Tuning a minibinder against NrdH-redoxin

The target is NrdH-redoxin from a Thorarchaeota archaeon.

Target sequence: MKATVYIAPQCPHAAKLIEFLAANGVEMEKKSILDGDNVVRELFEVSKQRAVPVAVIDGEVFVGFDRRVERRLKRKLEGTGSV

Starting minibinder sequence: NSEEELSEEEEEFEELTQKQEREAYFNFTYYLHLSEKKGGKFSDEIKELKRTYDALMKTSSKKEKLRLSLKIGRIAERIARKQ

Predicted starting complex, target first:
């Protein structure tokens, strides 16, 4: 299973999200908003906002990392990985 | 688990506040980097951006965090219009 993760250097919430995904065996392709305006445009098109971090897994978008996002991720990882 | 229960309204407010702070982080990081790549362009706006972001990181008031986050967005918009 692979996630696209949009970040920036030293992002306050990205460490928790990355640790969570790694602990669940999710492979990550990390894209920095500083790598180019195309990354910022891609982020906006996919999530309709420009805040980071953002994870995209099987077309589903996860913005930030709070209690609700963590619950959604757990449900997705259990359902997607099992099927 | 009888010790902690967040109302739906408190979770929504906390989620909104965190989104605004993540957007402020994006605007600070992106436009600081842009200024550096362009030889220090937008120096007045960058000084204001740095001052405002520093205040955001130092305050514990949710009301102030929201106000400062929105101010960072306005500074970023001014930079974007000049680009």
């Amino acid at each position: 299973m692979k996630a696209t993760v949009y970040i920036a250097p030293q992002c306050p919430h990205a460490a928790k999200l990355i640790e969570f995904l790694a602990a669940n065996g999710v492979e990550m392709e990390k894209k920095s908003i500083l790598d180019g305006d195309n990354v910022v445009r891609e982020l906006f098109e996919v999530s309709k906002q420009r805040a980071v971090p953002v994870a995209v897994i099987d077309g589903e978008v996860f913005v930030g990392f709070d209690r609700r996002v963590e619950r959604r991720l757990k449900r997705k990882l259990e359902g997607t990985g099992s099927v | 688990n009888s010790e902690e229960e967040l109302s739906e309204e408190e979770e929504e407010f906390e989620e909104l506040t965190q989104k605004q702070e993540r957007e402020a982080y994006f605007n600070f990081t992106y436009y600081l980097h842009l200024s550096e790549k362009k030889g220090g362009k937008f120096s007045d706006e960058i000084k204001e951006l740095k001052r405002t972001y520093d205040a955001l990181m130092k305050t514990s008031s949710k009301k102030e965090k929201l106000r400062l986050s929105l101010k960072i967005g306005r500074i970023a918009e001014r930079i974007a219009r000049k680009q």

All structures and effects on binding described here are computed predictions, not measured results.

The first variant changes binder Gln20 to His and Glu21 to Leu, two first-helix residues with no steady target contact. Where does it land relative to the starting design? On par, in the prediction. Neither new side chain engages the target, and the starting sequence remains the working design.

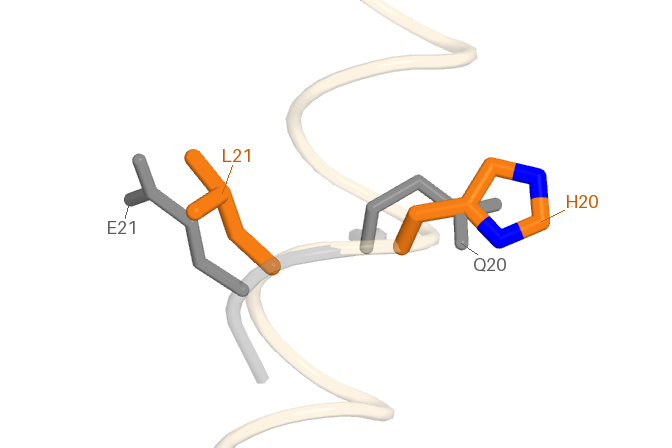
Gln20 to His and Glu21 to Leu, with old side chains gray and new ones orange; target residues, blue in close-ups, are too distant to appear. Throughout, dashed lines are the polar contacts of just the one model drawn; some don't hold up in repeat predictions, and the text doesn't count them.

Binder Thr29, further along that helix, rests against target Leu34. Is Thr29 to Leu a help, a hindrance, or neither for binding? A predicted hindrance. The variant has no reliable placement on the target, perhaps because leucine needs more room than this spot offers.

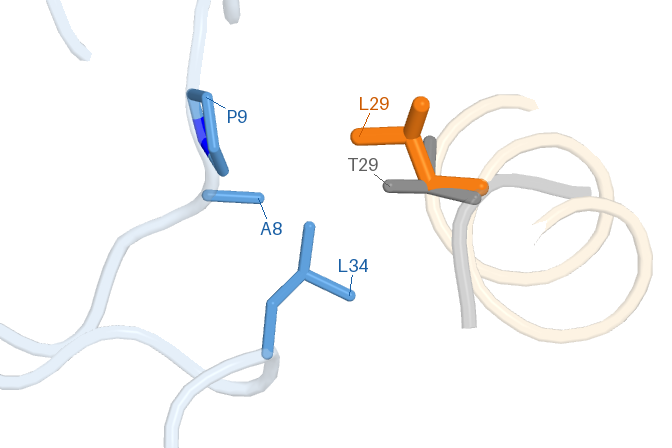
Thr29 to Leu, beside target Ala8, Pro9 and Leu34.

Binder Gln18 grazes target Asp66, Arg22 lies against target His13 and Gly64, and His33 leans on target Leu34. If Gln18 to Asn, Arg22 to Lys and His33 to Lys were made together, would binding suffer? Yes, it is expected to. No dependable bound arrangement emerges, and the blame cannot be assigned to one substitution.

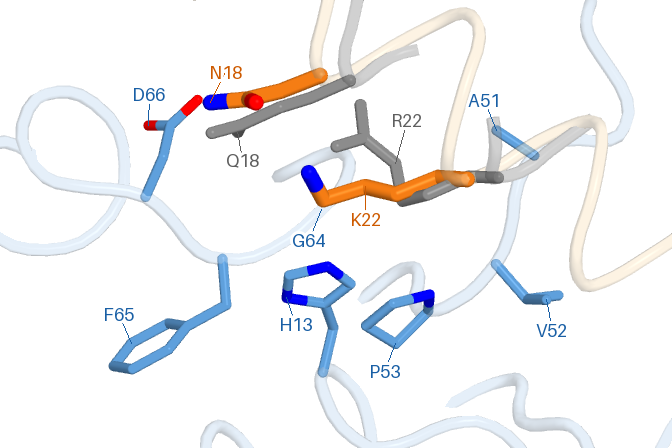
Gln18 to Asn and Arg22 to Lys, near target His13, Val52, Gly64 and Asp66.

Now take only Gln18 to Asn and Arg22 to Lys, leaving binder His33 against target Leu34. Where does this pair land relative to the working design? Below it, as modelled. The placement is again uncertain, so the previous setback did not require the change at position 33.

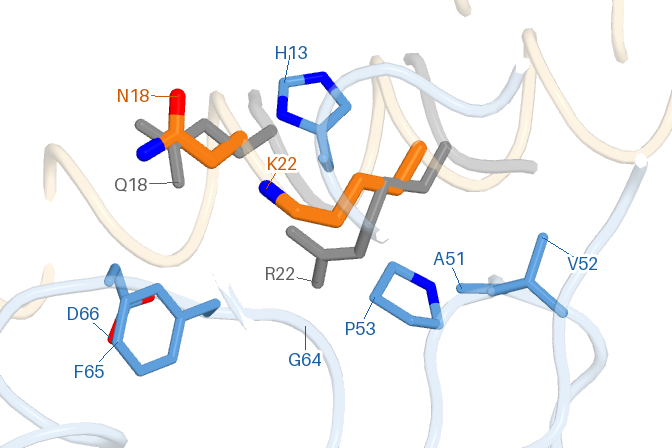
Gln18 to Asn and Arg22 to Lys, with target His13, Ala51, Gly64 and Asp66.

Binder Tyr25 touches target Ala8, Gln10, Cys11, Pro12 and Val52, and hydrogen bonds to the target backbone from Pro9 to Cys11. Its neighbor Phe26 meets target Ile33, Val40 and Arg50. What is your verdict on Tyr25 to Met with Phe26 to Pro? A large predicted hindrance. No convincing complex forms. Two aromatic rings vanish, and proline, lacking a backbone amide hydrogen, probably disrupts the helix too.

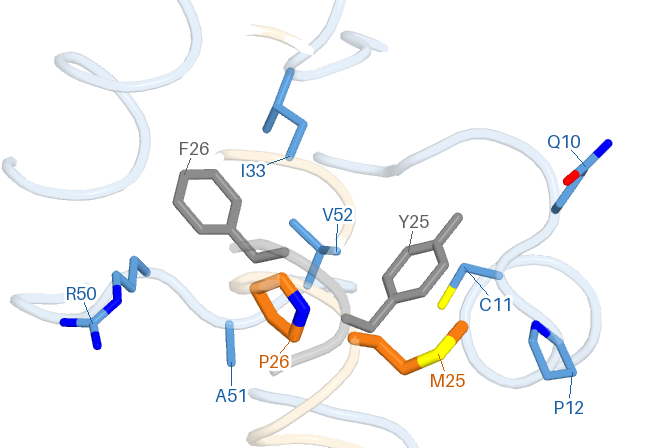
Tyr25 to Met and Phe26 to Pro, facing target Cys11, Pro12, Ile33 and Arg50.

Binder Lys19 has no lasting contact with the target. Would binding suffer with Lys19 to Ala? No, it is predicted to hold steady. Alanine makes no contact either, and binder Tyr25 loses its packing against target Gln10 and Pro12 without evident cost. The working design keeps lysine.

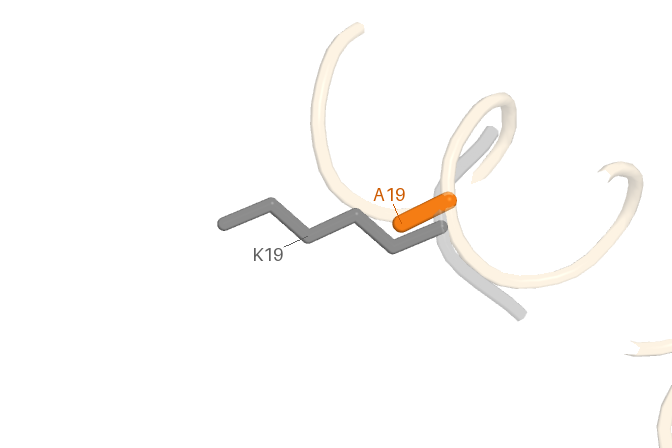
Lys19 to Ala, with no target residue close enough to draw.

Binder Leu6, in a loop, brushes target Arg67, while Tyr25 holds the target loop around Cys11. Where does Leu6 to Asn with Tyr25 to Leu land? Below the working design, by prediction. The binder's position becomes unclear. Leucine cannot reproduce tyrosine's side-chain hydrogen bonds, which may matter, but the loop substitution could also contribute.

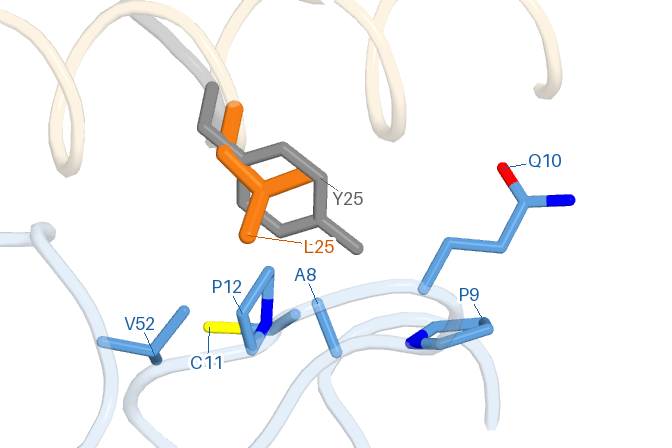
Tyr25 to Leu, beside target Ala8 through Pro12 and Val52.

Binder Glu23 only skims target Ala51. Combine Glu23 to Lys with Gln18 to Asn, beside target Asp66, and Arg22 to Lys, beside target His13 and Gly64. Help, hindrance, or neither? A large predicted help, and all three enter the working design.

Binder Asn18 hydrogen bonds to target Asp66. Lys22 lies against target Ala51, Val52 and Gly64, with a hydrogen bond between its backbone and that of Val52. Binder Phe26 gains target Leu43 and Ala51, while Tyr25 gains target His13 and loses some contacts with target Ala8 through Gln10. Since the other two substitutions fare worse as a pair, Lys23 makes the difference here. Its faint contacts with target Gln49, Arg50 and Ala51 do not explain why.

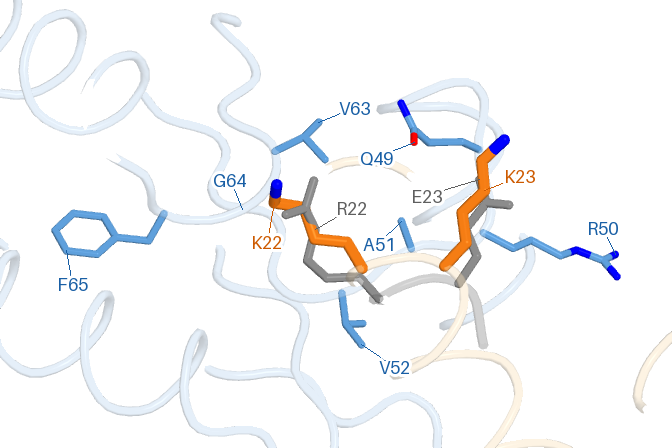
Arg22 to Lys and Glu23 to Lys, near target Gln49 through Val52 and Gly64.

Binder Gln20 still makes no steady target contact. If Gln20 to His were made alone, would binding suffer? No, predicted binding actually improves, and His20 is carried forward. It does not engage the target itself, but binder Glu21 gains target His13 and Tyr25 gains target Pro12, while Lys22 loses packing against target Val52 and Gly64. The benefit seems indirect and may depend on the surrounding sequence.

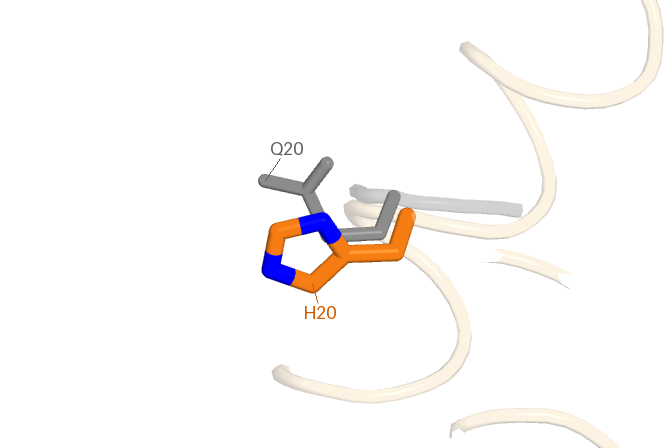
Gln20 to His, with no target residue within drawing range.

Binder Lys23 lightly touches target Gln49, Arg50 and Ala51. Where does Lys23 to Met land relative to the working design? Far below it in the prediction, with no trustworthy bound arrangement. Methionine is similarly long but neutral. As glutamate also does poorly beside Asn18 and Lys22, the positive charge may matter, although no salt bridge to the target accounts for it.

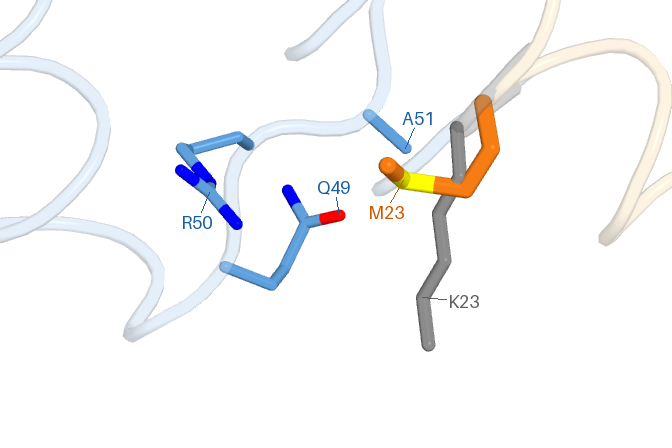
Lys23 to Met, beside target Gln49, Arg50 and Ala51.

Binder Ser61 sits in a loop without a regular target partner. How would you judge Ser61 to Asp for binding? Neither help nor hindrance, as computed. Aspartate also stays clear of the target, which probably explains the indifference, and it is not adopted.

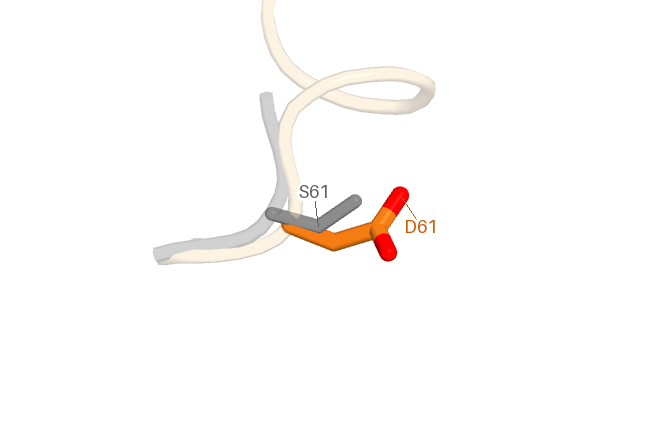
Ser61 to Asp, with no target residue near enough to show.

Binder Tyr25 now rests on target Cys11, Pro12 and His13. Would binding suffer with Tyr25 to Met? No, it is expected to hold steady. Methionine covers the same residues, suggesting that a flexible nonpolar side chain suffices in this arrangement. That casts suspicion on Pro26 in the earlier pairing, though the background has since changed. Tyrosine stays.

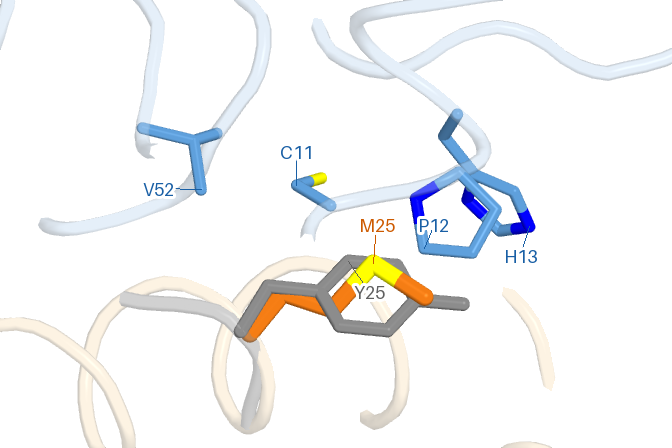
Tyr25 to Met, against target Cys11, Pro12, His13 and Val52.

Binder Glu15 forms a salt bridge with target Arg68. Target Gln10 is grazed by binder Phe28, and its backbone hydrogen bonds to Tyr53 in the binder's second helix. Where does a variant with Glu15 to Tyr, Phe28 to Ala and Tyr53 to Leu land? On par, as modelled, so it is set aside.

Tyr15 lies against target Arg68 without the salt bridge, Ala28 loses contact, and Leu53 merely brushes target Gln10. Gains elsewhere may compensate: binder Glu21 hydrogen bonds to target His13, and binder Tyr25 and Met57 reach target Gln10, though Met57 leaves target Pro12.

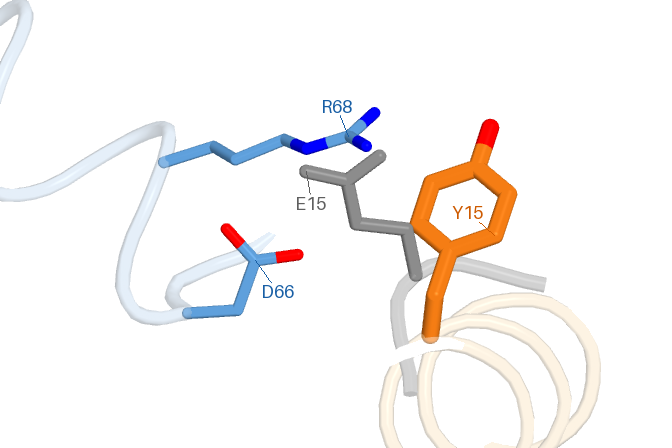
Glu15 to Tyr, near target Asp66 and Arg68.

Binder Lys37, on the first helix, only just reaches target Asp37. Is Lys37 to Phe a help, a hindrance, or neither? A large predicted hindrance. The binder has no settled position. A bulky nonpolar ring may be a poor neighbor for the acidic side chain, but so faint a contact leaves the cause uncertain.

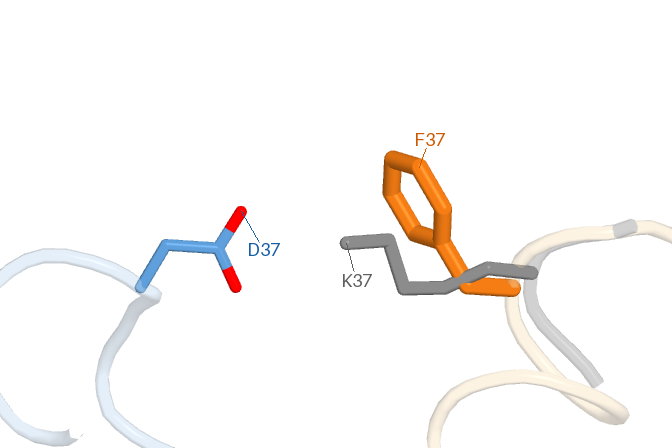
Lys37 to Phe near target Asp37, with the variant laid onto the working design's pose.

Binder Thr29 now nestles among target Ala8, Pro9, Ile33 and Leu34. If Thr29 to Val were made, would binding suffer? Yes, predicted binding suffers greatly. Valine keeps only target Ala8 and Leu34. Binder Glu14 loses its salt bridge to target Arg67, Glu21 leaves target His13, and Lys22 trades target Ala51 for Gly64, although binder Tyr30 gains a hydrogen bond to target Asp37. Valine is about threonine's size, so bulk alone cannot explain both this and the leucine result. The hydroxyl may matter.

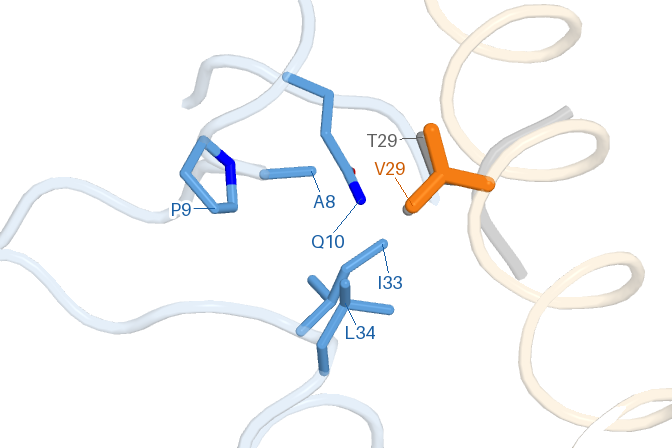
Thr29 to Val, among target Ala8, Pro9, Ile33 and Leu34.

Binder Phe26 is surrounded by target Ile33, Val40, Leu43, Arg50, Ala51 and Val52. Where does Phe26 to Leu land relative to the working design? Far below it, by prediction. No reliable complex emerges. Leucine is hydrophobic and suits a helix, so the likely shortfall is shape: it may not fill this largely nonpolar pocket as the broad ring does.

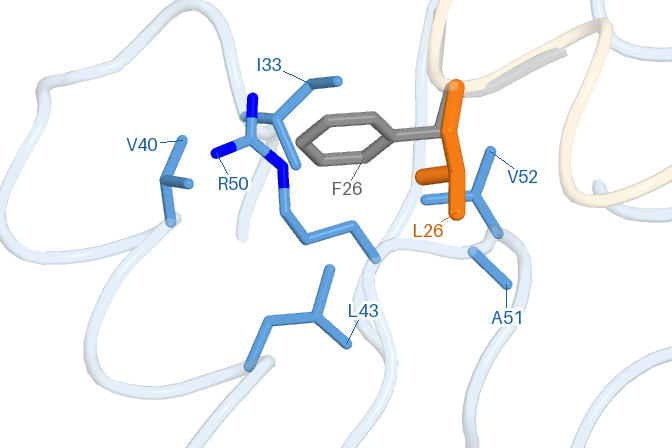
Phe26 to Leu, laid onto the working design's pose, among target Ile33, Val40, Leu43 and Arg50 through Val52.

Binder Glu11 and Lys37 skim target Arg68 and Asp37 respectively, while Lys22 meets target Ala51 and Val63 and bonds to the backbone of target Val52. What is your verdict on Glu11 to Lys, Lys22 to Arg and Lys37 to Pro? Neither help nor hindrance is predicted, and none is kept. Arg22 preserves lysine's contacts, as suits a hydrogen bond made through the backbone. Lys11 and Pro37 have no steady partners, which suggests that the Phe37 setback involves more than losing a charge.

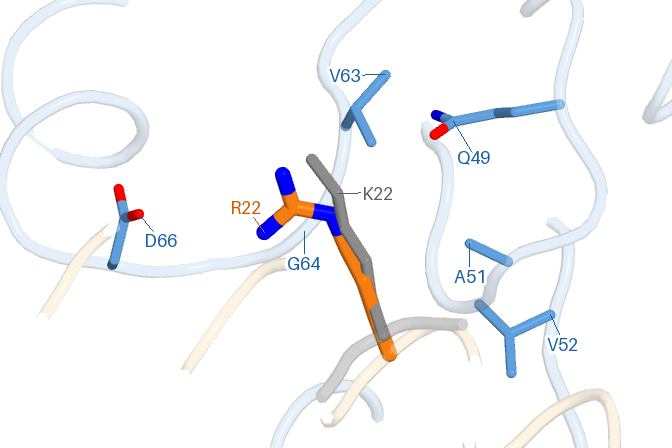
Lys22 to Arg, near target Ala51, Val52, Val63 and Asp66.

Binder Glu21 lies against target His13, and His33 against target Leu34. Would binding suffer with Glu21 to Leu and His33 to Lys? No, predicted binding improves greatly, and both are kept. Lys33 still touches target Leu34 and adds a hydrogen bond to its backbone, while Leu21 only grazes target His13. Lysine's long stem and amino tip make that a plausible source of the gain, but neither substitution is tested alone, and each appears earlier in a combination that brings no benefit.

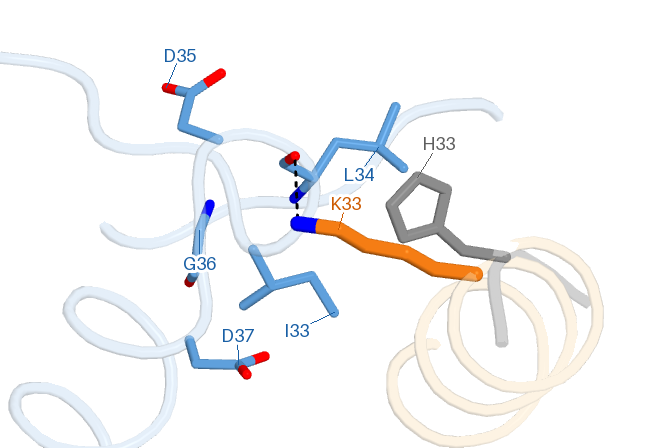
His33 to Lys, beside target Ile33 through Asp37.

This variant is the best overall and is predicted to bind far better than the start. It carries Gln18 to Asn, Gln20 to His, Glu21 to Leu, Arg22 to Lys, Glu23 to Lys and His33 to Lys.

Final sequence: NSEEELSEEEEEFEELTNKHLKKAYFNFTYYLKLSEKKGGKFSDEIKELKRTYDALMKTSSKKEKLRLSLKIGRIAERIARKQ

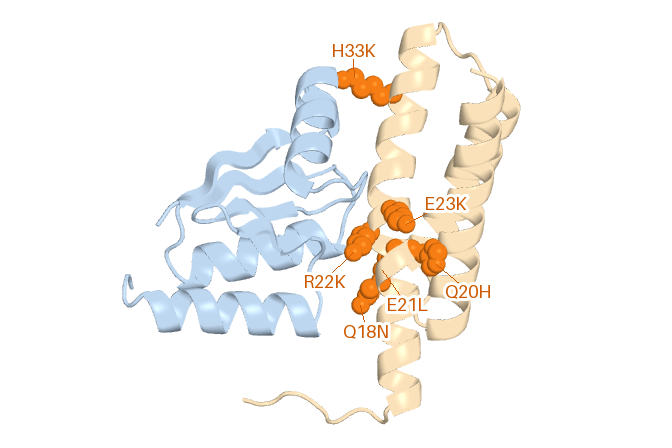
The final complex, with the target pale blue, the binder pale orange and side chains that differ from the start as orange spheres.

The predictions favor a binder whose first helix carries most of the interface. At its center they favor aromatic Phe26 in the pocket around target Ile33, Val40 and Leu43, small polar Thr29 beside target Ala8 and Leu34, and tyrosine or methionine at 25 over target Cys11 through His13. Lysine or arginine serves at binder position 22, where the backbone bonds to target Val52. Binder Lys23 and His20 are favored despite little or no direct contact.

Around that center, the favored design places binder Asn18 at target Asp66 and Lys33, introduced with Leu21, at the backbone of target Leu34. Binder Glu14, Glu15 and Lys37 form salt bridges with target Arg67, Arg68 and Asp37 respectively, though positions 15 and 37 tolerate some combined changes. The predictions argue against leucine or valine at binder position 29, methionine at 23, phenylalanine at 37, and leucine or, probably, proline at 26.